The surface we are looking at belongs to a nucleoside phosphorylase domain-containing protein from Thermosulfurimonas. Our binder, a nanobody, covers a proline-bearing loop and the side of a neighbouring helix, where hydrophobic side chains lie among positively charged ones.

Here is the target: MLLENLVAAGVREVWVWGWCGSLREELSPGTILVPEKALSAEGTSAYYLPGTRALFPEPELVALWKKLLSRVPVRSFSGTVVSTDAPYREDESFRRRFRKQALAVDMECSALFAAAQKLGIKLAAALLVTDRLSPEGHETLPPSVRRKIFETLLPAFRRIMQEGPGPETARAPKTT

And here is the starting nanobody: EVQLVESGGGLVQAGGSLRLSCVASGIILSDRFMAWYRQPPGNERDWVATIIDKVTNYADSVKGRFTVSRDNAKNTLYLQMNSLEPEDTATYYCWDLDRKIWGQGTLVTVSS

Modelled complex:
């Protein structure tokens, strides 16, 4: 598993960037969700995770994700995600079952949170909302927009972590 | 040289509307991560709205009242501000996050 290789290399904190589908009308594509809890919801989970349905990220890293996101020009939310192996089976019955319990659906968070807990790694995630089903149809972000958001935000996150808050370009010289 | 120039600010009564413009030169806006910020008198700059391609996001304080849009033919970013309140008084800036460039700002004053 990838996390086991990171532990062997001495990594003790992992910041995850991923994608999710919205289960809530207010959670529009292009916003970012910071999971505080992941529900394990898949057809085979009863065989492998009996009695364990909720997995949790490291609370300190969740708080840091929220602080980081408050300093960039994106709308963000925090809350519960439901993780499934098969997003193609996110039909109306799945959505009805989980939309009161979770803001969004992904494929990775419950497994990542469980593995991080087992390995003693501090781990938290931020998920870009890439799709939402509404009465008007299915909204999706094109892959090029998903990449643009990531490529734009990553350098900003690094700067904020190194320098603290403040409008960087108010003091910087003009670019060519 | 890359420049962003805001315009359209002014004095307006509460409940009124204004449309701000941000004209870009030296860059093409159509594919850029653009935002509007505002700086109320004596305060720090606050995020207002963002546009990436066709995707828009708004701060809670302006959602439903403000609309960001882009005219690719004129290389111009717009902020339509409706139902203005005195708390919207600020200097408004457009921002190109990719190049970290601010415009010069345009002052909006909302009288009660």
């Amino acid at each position: 598993m990838l996390l086991e290789n990171l532990v062997a290399a001495g990594v003790r904190e992992v910041w995850v960037w991923g994608w999710c589908g919205s289960l809530r009308e207010e959670l529009s594509p292009g916003t970012i969700l910071v999971p505080e809890k992941a529900l394990s919801a898949e057809g085979t989970s009863a065989y492998y995770l009996p009695g364990t349905r909720a997995l949790f990220p490291e609370p300190e890293l969740v708080a840091l994700w929220k602080k980081l996101l408050s300093r960039v020009p994106v709308r963000s939310f925090s809350g519960t995600v439901v993780s499934t192996d098969a997003p193609y089976r996110e039909d109306e019955s799945f959505r009805r079952r989980f939309r009161k319990q979770a803001l969004a659906v992904d494929m990775e968070c419950s497994a990542l949170f469980a593995a991080a807990q087992k390995l003693g790694i501090k781990l938290a995630a931020a998920l870009l909302v890439t799709d939402r089903l509404s009465p008007e149809g299915h909204e999706t972000l094109p892959p090029s927009v998903r990449r643009k958001i990531f490529e734009t935000l990553l350098p900003a996150f690094r700067r904020i972590m190194q320098e603290g808050p403040g409008p960087e370009t108010a003091r910087a010289p003009k670019t060519t | 040289e890359v420049q962003l120039v805001e315009s359209g600010g002014g004095l307006v009564q509460a409940g009124g509307s204004l449309r701000l413009s941000c004209v870009a030169s030296g860059i093409i806006l159509s594919d850029r991560f653009m935002a509007w910020y505002r700086q109320p008198p004596g305060n720090e700059r606050d995020w207002v709205a963002t546009i990436i391609d066709k995707v828009t996001n708004y701060a809670d304080s302006v959602k439903g009242r403000f609309t960001v849009s882009r005219d690719n033919a004129k290389n111009t970013l717009y902020l339509q501000m409706n139902s203005l309140e005195p708390e919207d008084t600020a200097t408004y800036y457009c921002w190109d996050l990719d190049r970290k460039i601010w415009g010069q700002g345009t002052l909006v004053t909302v009288s009660s």

Numbering is sequential along each chain, with no antibody scheme. All structures and effects on binding are computed rather than measured. Each candidate is made from, and compared with, the best design so far, which we call the baseline.

## Candidate 1: T50I+D53Y

We begin in CDR2, where Thr50 hydrogen-bonds to the backbone of target Pro73 and Asp53 rests against target Val145. With isoleucine and tyrosine in their places, predicted affinity is lower. No reliable pose emerges, but isoleucine has no hydroxyl for that hydrogen bond, which may be part of the cost.

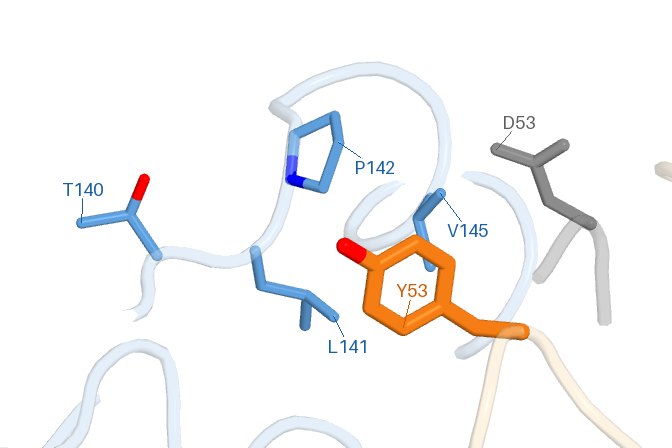
D53Y is shown near target Thr140, Leu141, Pro142 and Val145, with the old side chain gray, the new one orange and target residues blue. In every panel, a dashed line is a polar contact in that particular model; the text goes by what most predictions agree on, which may be fewer bonds.

## Candidate 2: I52F+D53E

Binder Ile52, lying against target Lys148 and Ile149, becomes phenylalanine, while Asp53, beside target Val145, becomes glutamate. The candidate ranks worse. Its placement is uncertain, so we can only suspect that the ring crowds the helix.

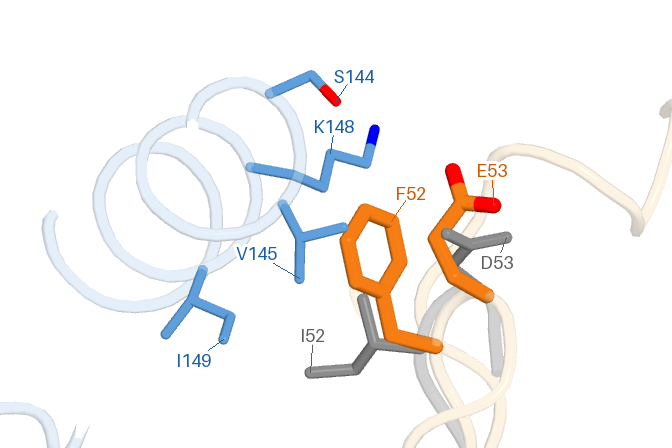
I52F+D53E is laid onto the baseline pose beside target Ser144, Val145, Lys148 and Ile149.

## Candidate 3: D53T

Now Asp53 changes alone, offering target Val145 a threonine. This is predicted to diminish binding. There is no dependable pose to inspect, though a short, branched side chain may fit this spot poorly.

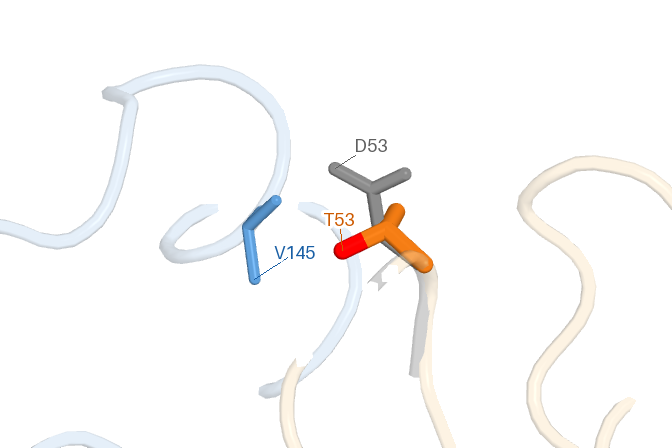
D53T is overlaid on the baseline pose next to target Val145.

## Candidate 4: D31S

In CDR1, serine replaces Asp31, which only grazes target Lys148. The prediction is essentially unchanged, and the starting design remains our baseline. Serine keeps the same glancing contact, and binder Trp95 picks up target Pro73. The negative charge here seems dispensable.

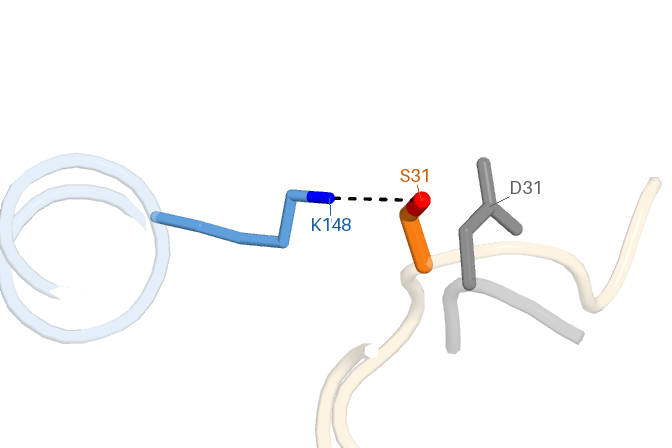
D31S is shown with target Lys148.

## Candidate 5: I52V+D53E

Ile52, on target Lys148 and Ile149, shrinks to valine, and Asp53, on target Val145, lengthens to glutamate. We get a predicted gain, and both mutations enter the baseline.

Val52 sits against target Val145 and Lys148, while Glu53 keeps its contact and adds a hydrogen bond to target Ser144. Binder Phe33 and Val55 also gain target Ile149 and Val145, respectively. Candidate 2 had the same glutamate, so valine is favored over phenylalanine, perhaps because it lets the loop settle closer. We cannot divide the gain between the two mutations.

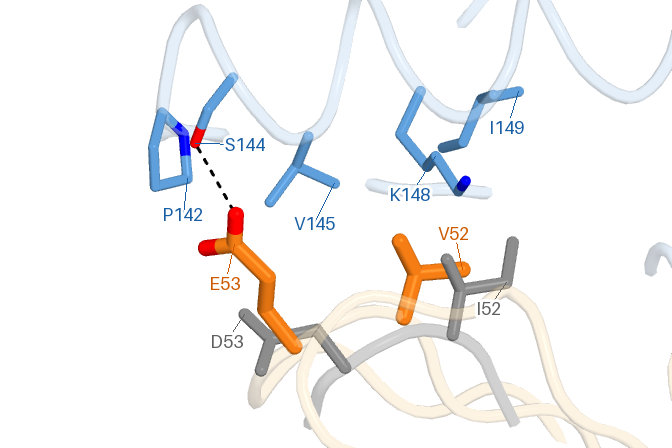
I52V+D53E is shown among target Pro142, Ser144, Val145, Lys148 and Ile149.

## Candidate 6: V55I

Binder Val55 touches target Leu141 and Val145, and isoleucine adds one carbon. The result is a predicted loss, so valine stays. Space may be tight, but the pose is too uncertain to tell.

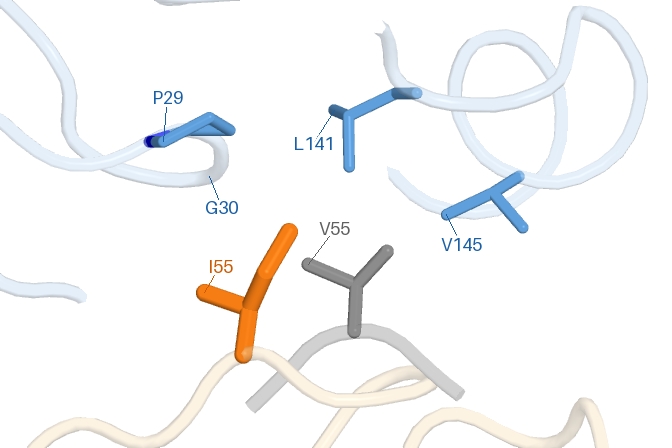
V55I is shown near target Pro29, Gly30, Leu141 and Val145.

## Candidate 7: N57Q

In the current baseline, Asn57 of CDR2 hydrogen-bonds to target Ser28 and leans on Gly30. With glutamine there, predicted affinity is much higher, and the mutation is kept.

Gln57 lies against target Gly30 and Arg75 and hydrogen-bonds to the backbone of each. The amide chemistry is the same, so the extra methylene probably supplies the reach to bridge two separate stretches of the target chain.

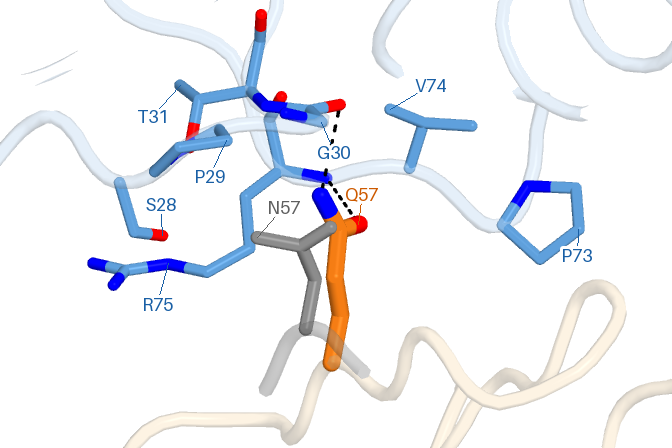
N57Q is shown with target Ser28 to Thr31 and Pro73 to Arg75.

## Candidate 8: T50L+V52W

Leucine replaces Thr50, the hydrogen-bond partner of target Pro73, and tryptophan replaces Val52, which meets target Val145 and Lys148. This ranks far worse and yields no trustworthy pose. A missing hydroxyl and an oversized ring would echo candidates 1 and 2, and either or both could be responsible.

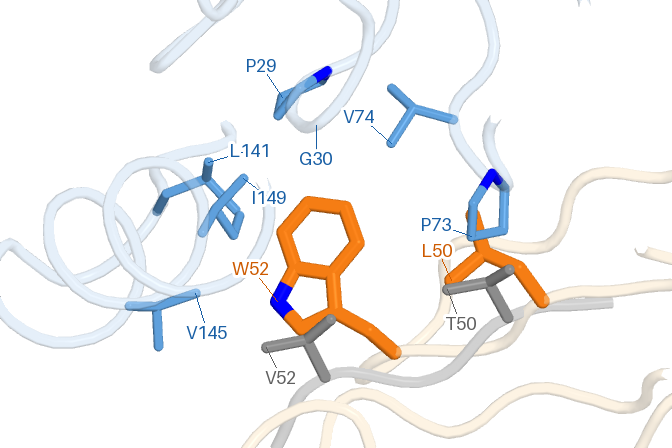
T50L+V52W is shown with target residues including Pro73, Val74, Val145 and Ile149.

## Candidate 9: E53L+Y58D

Glu53, which engages target Ser144 and Val145, becomes leucine. Tyr58, just brushing target Arg75, becomes aspartate. Predicted affinity holds about level, and neither is adopted.

Leu53 touches both target neighbours but loses the hydrogen bond. Asp58 makes a salt bridge and a backbone hydrogen bond with target Arg75, and binder Lys63 no longer sits near that like charge. Gains and losses may cancel.

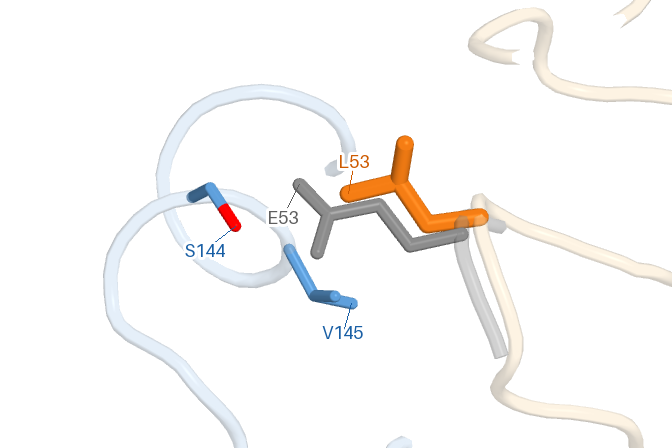
E53L is shown beside target Ser144 and Val145.

## Candidate 10: V55I

Isoleucine is tried again, now with Gln57 present, in place of the valine touching target Leu141 and Val145. It ranks worse. Ile55 retains only Leu141, and binder Val52 also loses target Val145, suggesting that the extra carbon disturbs the loop's fit against the helix.

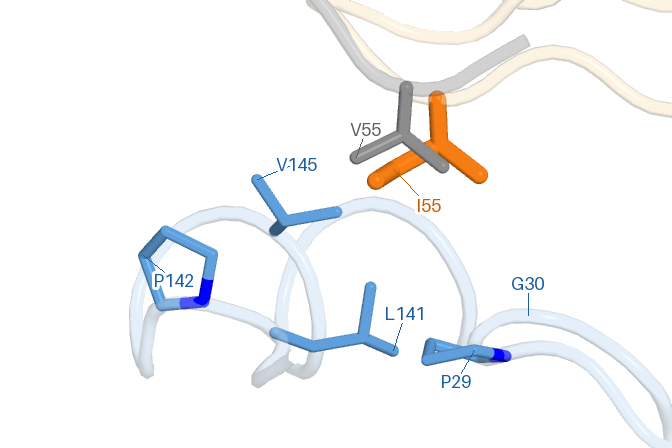
V55I is shown with target Pro29, Gly30, Leu141, Pro142 and Val145.

## Candidate 11: F33Q+D98N

Phe33 in CDR1 covers target Ile149, Thr152 and Leu153. Asp98 in CDR3 forms a salt bridge with target Lys148 and a hydrogen bond with Thr152. Turning both into amides brings a large predicted loss. No pose is reliable, but removing a hydrophobic ring and a complementary charge plausibly weakens the hold on the helix.

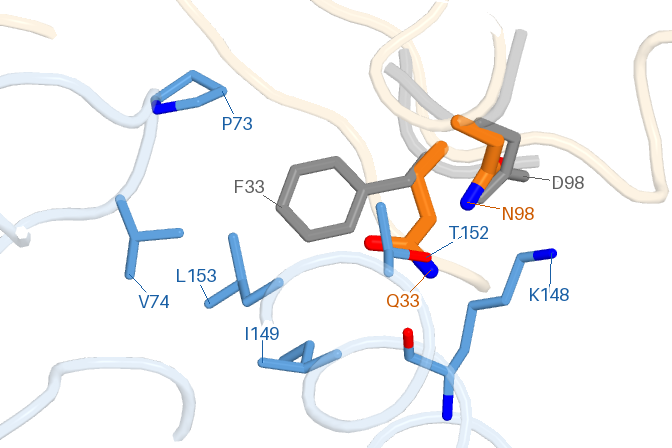
F33Q+D98N is laid onto the baseline pose near target residues including Lys148, Ile149, Thr152 and Leu153.

## Candidate 12: R32N

Arg32 in CDR1, in marginal contact with target Lys148, becomes asparagine. This is predicted to boost binding and joins the baseline. Asn32 has no stable target contact, but binder Asp98 now also nestles against Lys148. Removing a positive charge may make that lysine easier to approach.

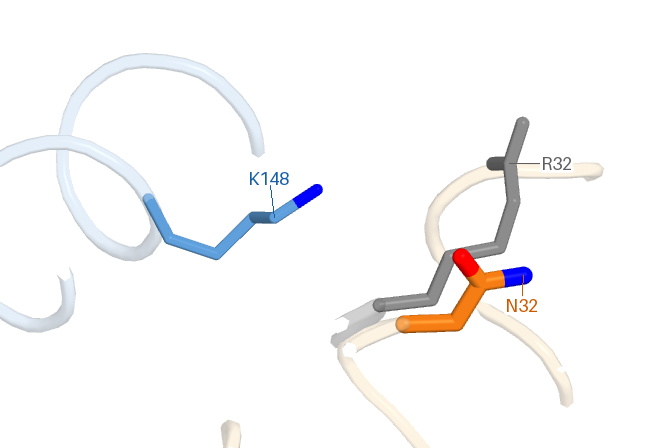
R32N is shown with target Lys148.

## Candidate 13: D31L

Asp31, still at the fringe of target Lys148, becomes leucine. Predicted affinity is far lower. Leu31 finds no steady partner, while binder Trp47 loses target Val74 and Asp98 loses its packing against target Lys148. These contacts hardly explain so large a drop. Since serine was tolerated earlier, the loop's shape may depend on a small polar residue.

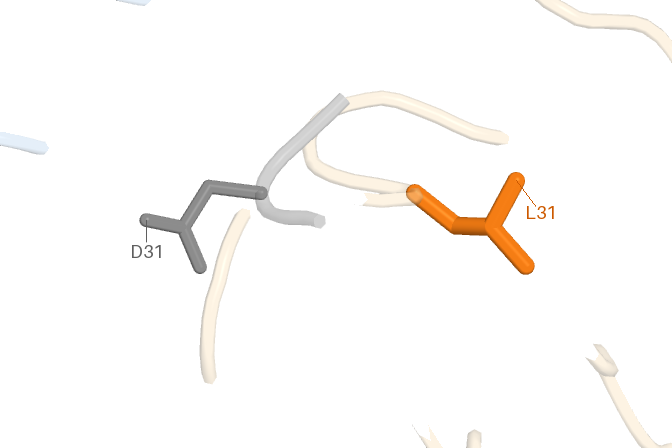
D31L is shown with the old binder laid onto the new pose and no target residue close enough to draw.

## Candidate 14: L97S

Leu97 in CDR3 spans target Pro73 and Thr152. With serine instead, the ranking scarcely moves, so leucine stays.

Ser97 hydrogen-bonds to target Thr152, binder Phe33 gains target Pro73 and Val74, and Glu53 pairs with target Lys148. Meanwhile, binder Asp98 loses its links to Lys148 and Thr152. It looks like an even trade.

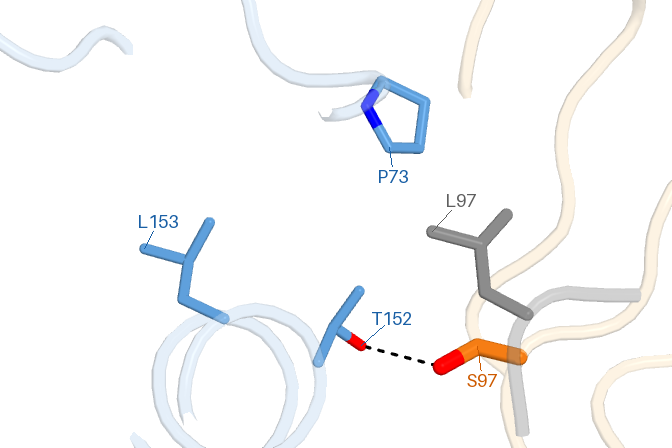
L97S is shown beside target Pro73, Thr152 and Leu153.

## Candidate 15: D98E+K100D

Asp98, bonded to target Lys148 and Thr152, becomes glutamate. Binder Lys100, near target Arg159 at the start but now without a steady contact, becomes aspartate. The pair ranks better and is kept.

Glu98 retains the salt bridge and lies against both target partners, though the hydrogen bond goes. Asp100 forms a salt bridge with target Arg159, and binder Trp95 meets target Pro73. Charge reversal is an appealing explanation, but neither mutation is tested alone.

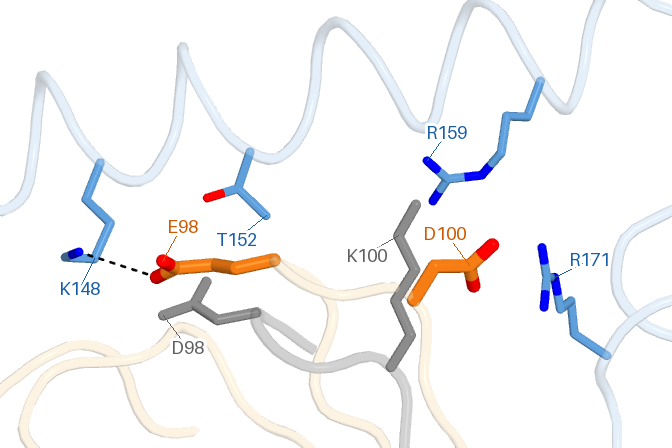
D98E+K100D is shown with target Lys148, Thr152, Arg159 and Arg171.

## What this target wants

The best design carries R32N+I52V+D53E+N57Q+D98E+K100D. It ranks far better than the start, with a confidently modelled interface.

Its sequence is: EVQLVESGGGLVQAGGSLRLSCVASGIILSDNFMAWYRQPPGNERDWVATIVEKVTQYADSVKGRFTVSRDNAKNTLYLQMNSLEPEDTATYYCWDLERDIWGQGTLVTVSS

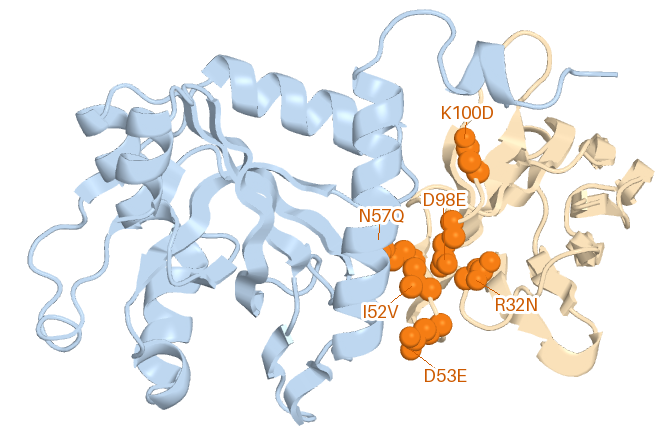
The final complex has the target in pale blue and the binder in pale orange, with side chains that differ from the start as orange spheres.

The predictions favor a hydrophobic centre with polar contacts of suitable reach. Binder Ala35, Tyr37, Trp47, Trp95 and Leu97 surround target Pro73, although serine is tolerated at 97, and Thr50 bonds to the proline's backbone. Binder Phe33 and compact valines at 52 and 55 cover the helix. The clearest single predicted gain comes from glutamine at 57, which bridges target backbone segments.

Around this centre, the predictions favor acidic side chains: binder Asp60, Glu98 and Asp100 face target Arg75, Lys148 and Arg159, and Glu53 reaches target Ser144. They also prefer asparagine to arginine at binder position 32, and a small polar residue at 31. They argue against leucine at 31, aromatic bulk at 52, threonine at 53 and isoleucine at 55. Replacing Phe33 or Thr50 also looks risky, though that evidence comes only from paired mutations.